A protein surface that mixes acidic, basic and aromatic side chains poses a double problem: a binder must cover the nonpolar groups while accommodating charges of both signs. The site studied here, on a Cro/CI family transcriptional regulator from Bacilli, was such a surface, and the binder was a 115-residue nanobody. All structures and binding outcomes were predicted by computation, not measured.

Target sequence: MEEKINHGDLFTERMYYYMRQKNLTLHRVSVLAGVTNSTLSNIVYRKSAPKLDTIYKVCNGLNVSVKDFFDFPPYNK

Starting nanobody: QLQLVESGGGLVQAGGSMRLSCAASRNIEVMVTGWHRQAPGKQRELVAKIEFRTITYADSVKGRFTISRDNTKNTVYLQMNSLKVEDTAVYYCAAEDIAEGKNYWGQGTQVTVSS

Structure prediction before any mutation:
Amino acid sequence: MEEKINHGDLFTERMYYYMRQKNLTLHRVSVLAGVTNSTLSNIVYRKSAPKLDTIYKVCNGLNVSVKDFFDFPPYNK
Amino acid sequence: QLQLVESGGGLVQAGGSMRLSCAASRNIEVMVTGWHRQAPGKQRELVAKIEFRTITYADSVKGRFTISRDNTKNTVYLQMNSLKVEDTAVYYCAAEDIAEGKNYWGQGTQVTVSS
């Protein structure tokens, strides 16, 4: 059995989880991560998968390790 | 800005069914969207919400109400079955835009359940 996974959607969902916990807007995340607003907007609204560099920068901006960020299915199995 | 317009409310007999719709003026897929209600003399309470893949229901409506969303129509639905007199309330559509830090409410639609 095979499911189609949109990794951009999973990234968005997890990023929003931390944004809610830390009371951050998308713009504030872009500033903290050192990425453009359009970079994050493309992931969230256009469902583009983030580049590894973007993932690393966002995790740093959120002050969360990459390991902890991806500690959910399917990435943690 | 986001506009939310509820429809589908009205008068229904106890045991009956009713479907509420909430039309959004733009895409709401990544927003926390759902329904709240306020009965006379009571505080507004959450009925159901969708947050990404997670759906939450108030205990009082579990098994009777179903929330769904059609992202191609920017519309959130509340299917209400086995209605009870105590379900009588004004039902409000809500959307929380975490990205912008903003909350939006519709105008409300009256649901009246008669015995």
């Amino acid at each position: 059995m095979e499911e189609k996974i949109n990794h951009g959607d999973l990234f968005t969902e997890r990023m929003y989880y931390y944004m809610r916990q830390k009371n951050l807007t998308l713009h504030r995340v872009s500033v903290l991560a050192g990425v453009t607003n359009s970079t994050l907007s493309n992931i969230v609204y256009r469902k583009s998968a983030p580049k590894l560099d973007t993932i690393y920068k966002v995790c740093n901006g959120l002050n969360v390790s990459v390991k902890d960020f991806f500690d959910f299915p399917p990435y943690n199995k | 800005q986001l506009q939310l317009v509820e429809s589908g409310g009205g008068l229904v007999q106890a045991g009956g069914s009713m479907r509420l719709s909430c039309a959004a003026s733009r895409n709401i897929e990544v927003m926390v969207t759902g329904w709240h209600r306020q009965a006379p003399g009571k505080q507004r309470e959450l009925v159901a919400k969708i947050e990404f893949r997670t759906i939450t229901y108030a205990d009082s409506v579990k098994g009777r109400f179903t929330i769904s969303r059609d992202n191609t129509k920017n519309t959130v639905y509340l299917q209400m079955n086995s209605l009870k007199v105590e379900d009588t309330a004004v039902y409000y559509c809500a959307a929380e835009d975490i990205a912008e830090g903003k909350n939006y409410w519709g105008q409300g639609t009256q649901v009246t359940v008669s015995s």

Numbering ran sequentially along each chain, not by an antibody scheme. In the binder's CDR1 loop, E29 paired with target K47, and V30 lay against target Y16, V44 and Y45. In CDR2, F52 covered target T12, E13 and Y16, and R53 paired with that glutamate. In CDR3, I98 rested on target Y16, M19 and R20, and A99 made a backbone hydrogen bond with target L26. Binder E51 and E96 both formed salt bridges with target R20. Each variant was made from, and compared with, the best design to that point, termed the parent sequence.

The first variant combined E29R and V32W and was predicted to be an improved binder. The glutamate had sat near the like-charged target D9; arginine paired with it and hydrogen-bonded to the backbone of target V44 and Y45, though it now lay against the positive K47. Where valine had only grazed target R20, tryptophan covered both R20 and Y16. Some contacts were lost, including the salt bridge from binder E51. Neither mutation could be credited alone, and both entered the parent sequence.

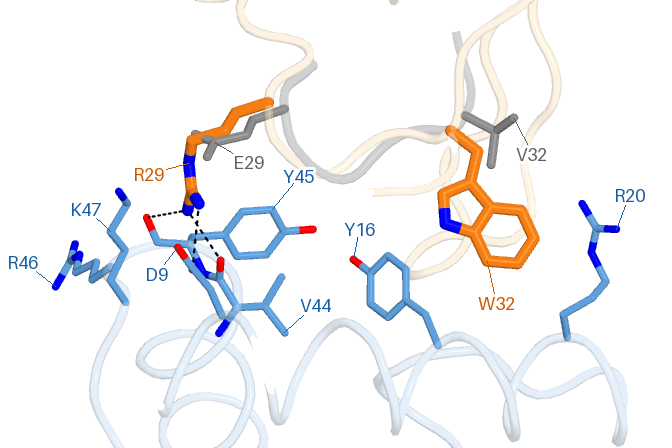
E29R and V32W, with old side chains gray, new ones orange, and target residues including D9, Y16, R20 and K47 blue. The close-ups each come from a single predicted structure, whose polar contacts are dashed; the text goes by what most predictions agree on, which may be fewer bonds.

The R53Q and I98Y variant was predicted to bind far less strongly than this parent. R53 had engaged target E13 and the backbone of P73, and I98 had touched target Y16 and M19. No reliable bound structure emerged, so the new contacts were unknown.

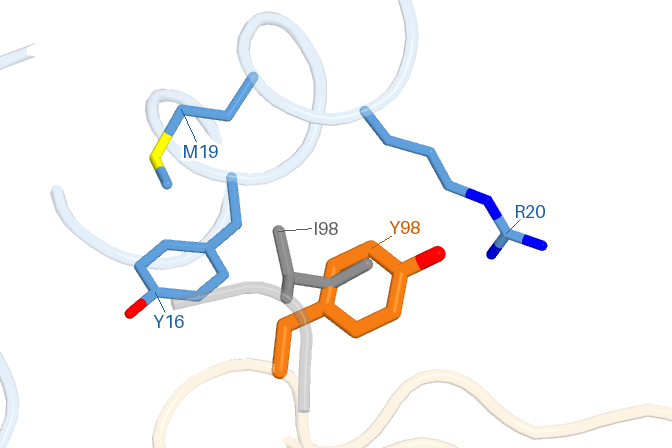
I98Y beside target Y16, M19 and R20.

With R53Y alone, the modelled interface was far worse. Tyrosine reached target D9, L10 and the backbone of N6, but gave up the salt bridge to E13 and the bond to P73. The new contacts apparently could not replace a cation facing an acidic residue.

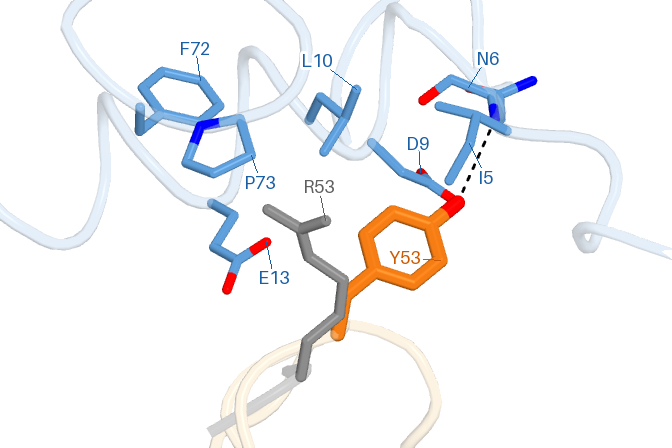
R53Y with target N6, D9, L10, E13 and P73.

For V30L, the prediction was an impaired binder. Leucine touched target V44 and Y45 as valine had, but binder R29, F52 and R53 each lost a contact, suggesting that the longer side chain shifted the surrounding fit.

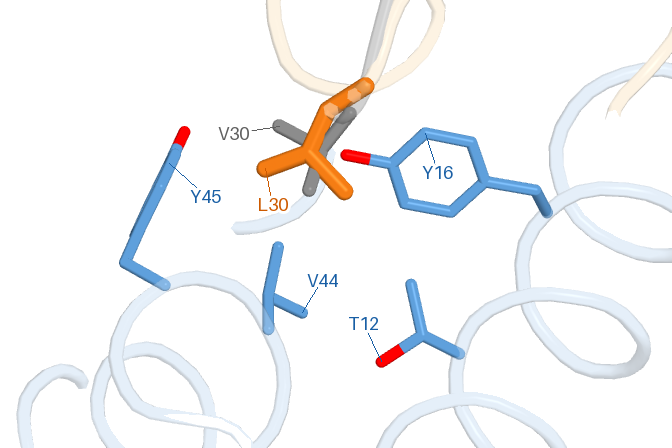
V30L with target T12, Y16, V44 and Y45.

Pairing R29K with F52Y was expected to weaken binding greatly. Both changes were conservative, yet the complex could not be placed with confidence. Lysine may have failed to reproduce arginine's hydrogen bonds, or the added hydroxyl may have fitted poorly against target T12, E13 and Y16.

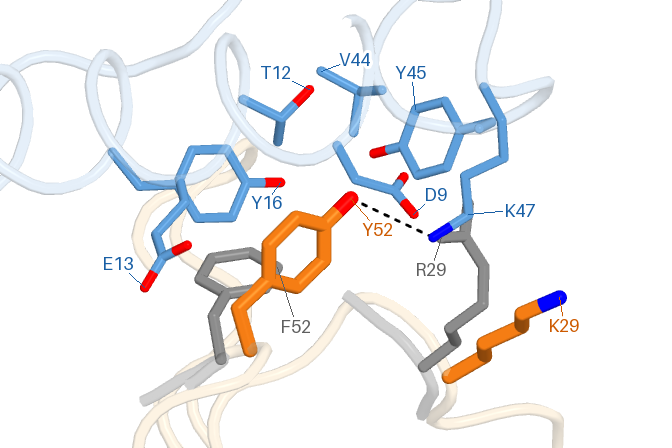
R29K and F52Y with target D9, T12, E13, Y16 and K47.

V30Y with W32V gave a much poorer computed interface. Tyrosine reached nothing beyond target V44 and Y45, while the return to valine removed the ring from target Y16 and R20. Crowding at one position or lost coverage at the other could have been responsible.

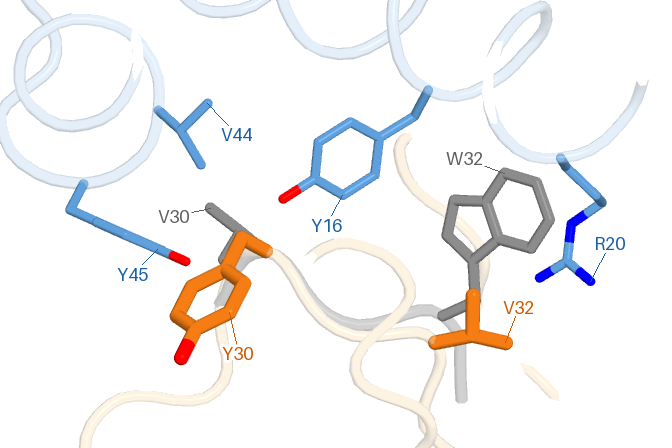
V30Y and W32V with target Y16, R20, V44 and Y45.

The W32Y variant was predicted to be a better binder and became the parent sequence. Tyrosine kept tryptophan's contacts with target Y16 and R20, and binder I98 regained its contact with that arginine, although binder R53 lost a backbone hydrogen bond. The smaller ring plausibly covered the same patch while leaving CDR3 more room.

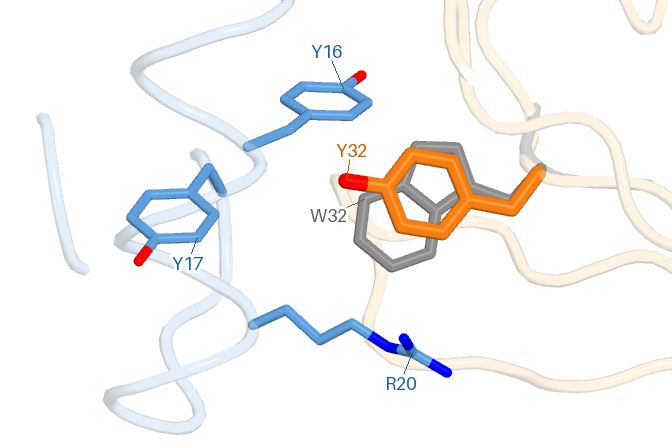
W32Y beside target Y16, Y17 and R20.

The V30I and F52M variant was modelled to bind less strongly than the new parent. Isoleucine extended its reach to target T12 and Y16, the very residues that methionine relinquished while retaining E13. A flexible chain may have covered this helix less well than a flat ring, though the mutations were not separated.

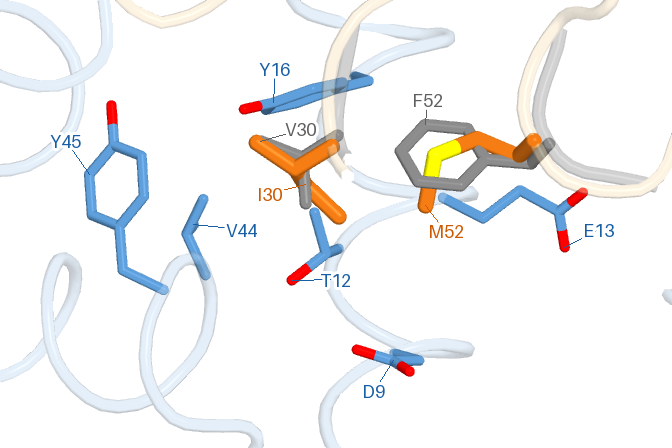
V30I and F52M with target T12, E13, Y16, V44 and Y45.

For R29D with F52V, the predicted interface was far worse. Aspartate paired with target K47 but abandoned D9 and the backbone of V44, recalling the starting arrangement. Valine kept target E13 and Y16 and exchanged T12 for D9. Either the charge reversal or the missing ring could have contributed.

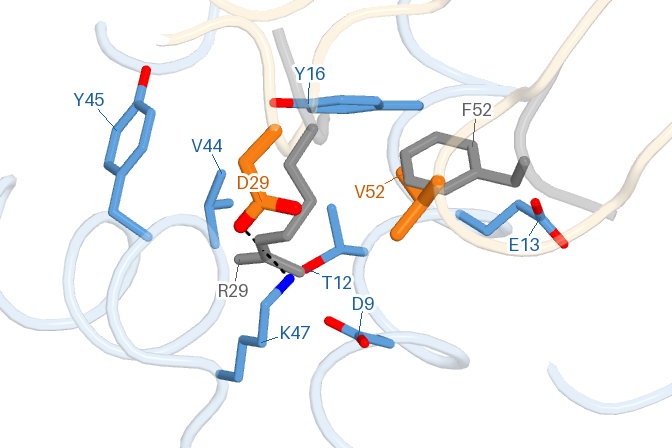
R29D and F52V with target D9, T12, E13, Y16 and K47.

E96K yielded a binder predicted to be impaired. Glutamate had lain against target R20 in a salt bridge, whereas lysine brought a positive charge near it, presumably turning attraction into repulsion.

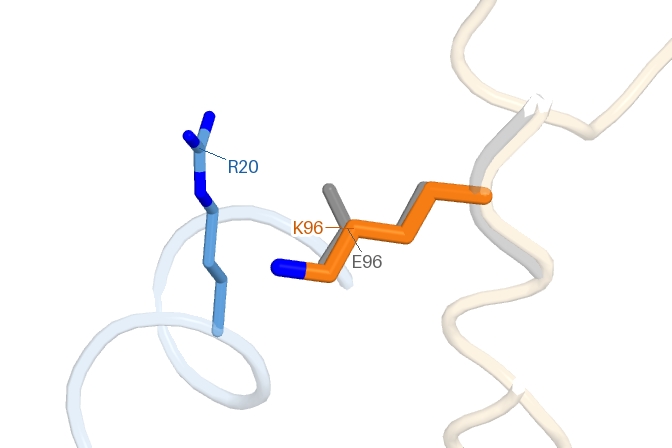
E96K beside target R20.

The V30R and Y32V variant was computed to bind far more weakly. No dependable structure was available to explain this, but the mutations put a charge where valine had met target V44 and Y45 and removed the ring over target Y16 and R20.

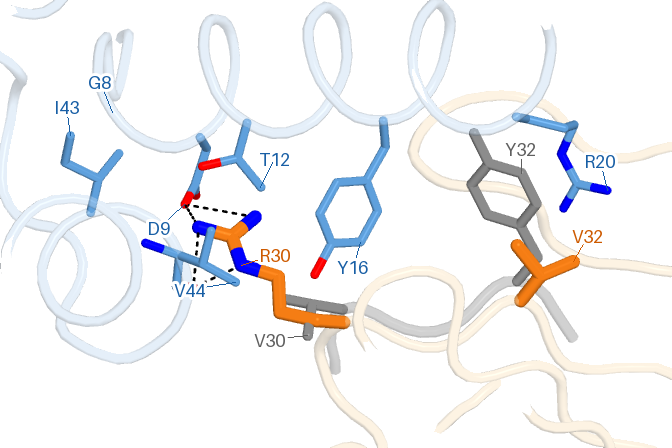
V30R and Y32V with target D9, T12, Y16, R20 and V44.

With I98F, the modelled interface fell well below the parent's. Phenylalanine retained target Y16 and R20 but lost M19, and binder R53 no longer bonded to target P73. Shape seemed to matter here, with a branched aliphatic chain fitting where a rigid ring did not.

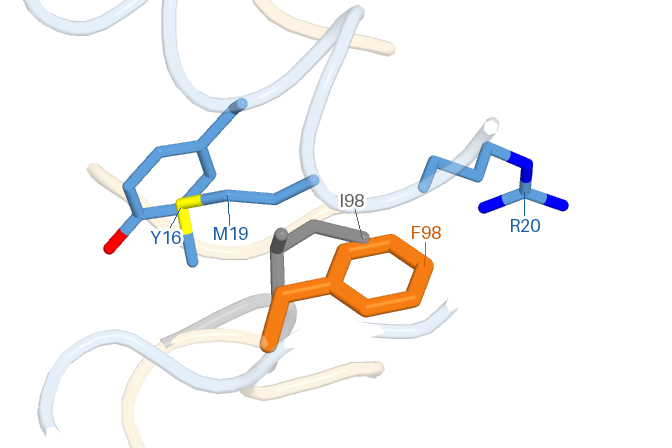
I98F beside target Y16, M19 and R20.

V30F with Y32E was predicted to be a severely impaired binder. Phenylalanine kept target Y45 but lost V44, while glutamate gained a salt bridge to target R20 and left Y16. The added ion pair apparently did not offset the lost nonpolar contact.

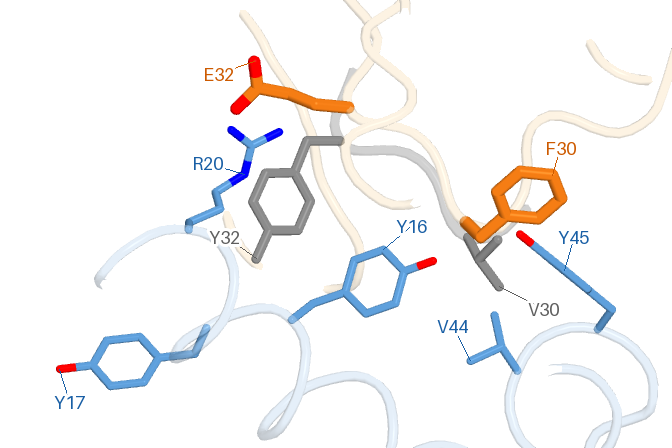
V30F and Y32E with target Y16, R20, V44 and Y45.

The R29W and E96V variant was expected to bind much less strongly. Tryptophan lay against target D9 and K47 without arginine's salt bridge or hydrogen bond, and valine made no persistent contact where glutamate had held target R20. Removing charge pairing at both sites was a plausible cause.

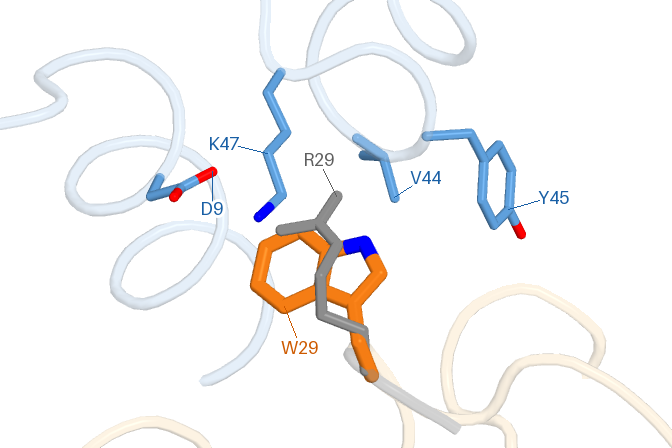
R29W with target D9, V44, Y45 and K47.

For E51A, the computed interface was about equal to that of the parent, which was retained. Alanine surrendered the salt bridge that E51 made to target R20 in this parent and merely brushed target E13. That bridge seemed dispensable, perhaps because binder E96 already paired with the same arginine.

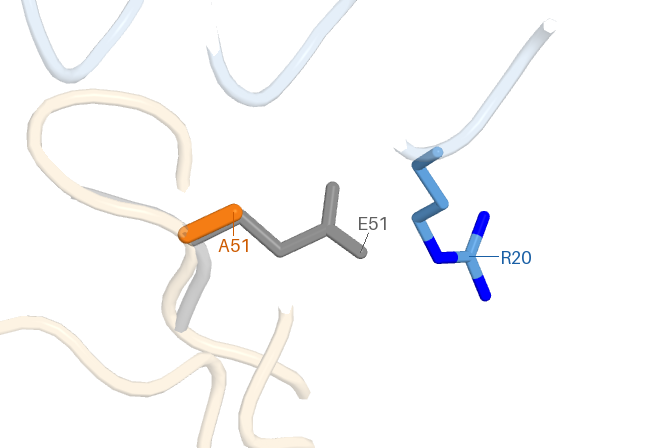
E51A beside target R20.

For R53A with G101I, the prediction was a greatly impaired binder. Isoleucine added contacts with target N23, L24 and T25, a stretch that glycine had scarcely reached, but alanine lost the bonds to target E13 and P73. Binder Y32 and F52 also lost contacts. The result agreed with R53Y, leaving the separate effect of G101I unknown.

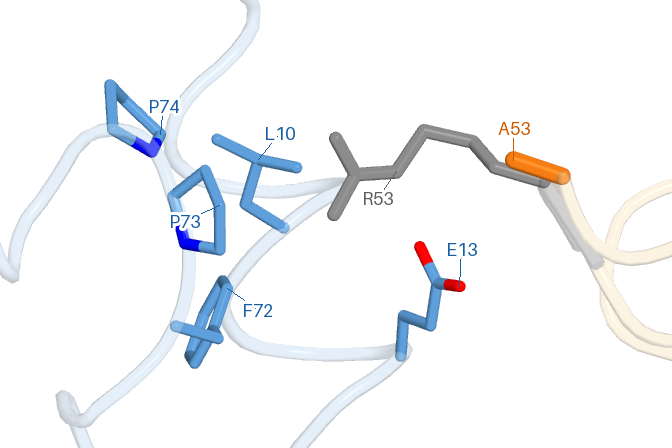
R53A with target L10, E13, F72, P73 and P74.

The E96Y variant was predicted to bind far less strongly. Tyrosine still touched and hydrogen-bonded to target R20, but without a charge. Binder Y32 also lost target Y16, and binder R53 lost target P73, so wider disruption by the bulky ring may explain why it fared worse than lysine.

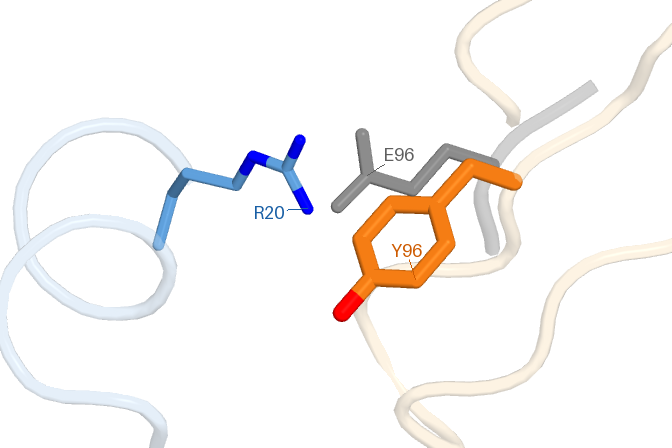
E96Y beside target R20.

With K49W, the modelled interface roughly matched the parent's, and the mutation was not kept. It removed a positive charge near target R20, but tryptophan hardly touched that residue. The original repulsion had probably cost little.

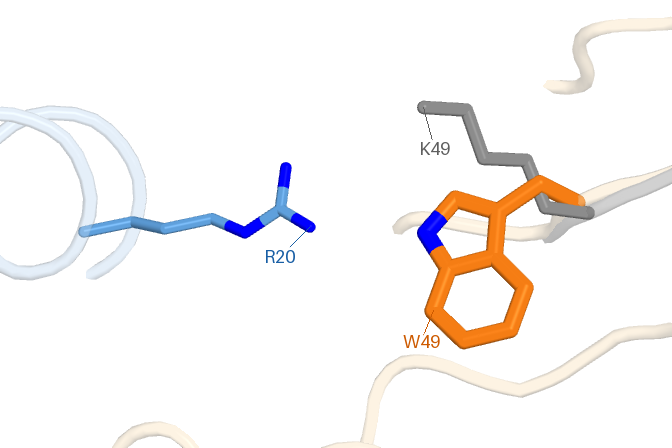
K49W beside target R20.

The best design overall carried E29R and V32Y, and was predicted to bind far better than the starting nanobody, with a confidently modelled interface.

Final sequence: QLQLVESGGGLVQAGGSMRLSCAASRNIRVMYTGWHRQAPGKQRELVAKIEFRTITYADSVKGRFTISRDNTKNTVYLQMNSLKVEDTAVYYCAAEDIAEGKNYWGQGTQVTVSS

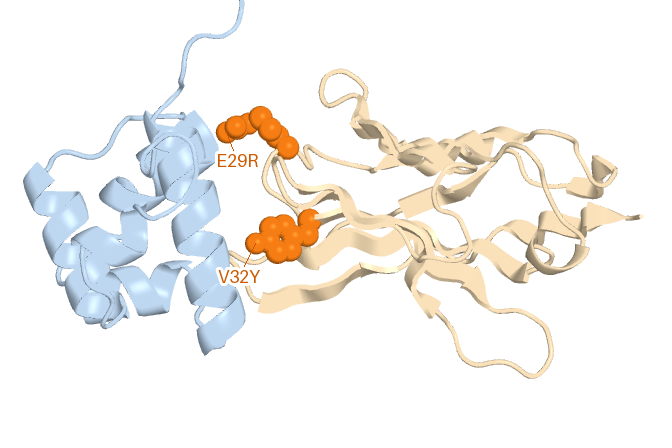
The final complex, with the target pale blue, the binder pale orange, and the side chains introduced by E29R and V32Y as orange spheres.

Taken together, the predictions favored a closely fitted nonpolar center bordered by matched charges. At the center, they preferred an aromatic ring at binder position 32, tyrosine over tryptophan, across target Y16 and R20; a compact valine at 30 against target V44 and Y45; and isoleucine at 98, reaching target M19. Around it, they favored arginine at 53 for target E13 and P73, and glutamate at 96 for target R20, while the backbone of binder A99 held target L26. Arginine at 29, facing target D9, and phenylalanine at 52, over target T12, E13 and Y16, also appeared preferable, although both positions were changed only in double mutants. Binder positions 49 and 51 tolerated the substitutions tried. The changes to avoid, by these predictions, were extra bulk at 30 or 98, loss of the rings at 32 or 52, and removal or reversal of the charges at 29, 53 and 96.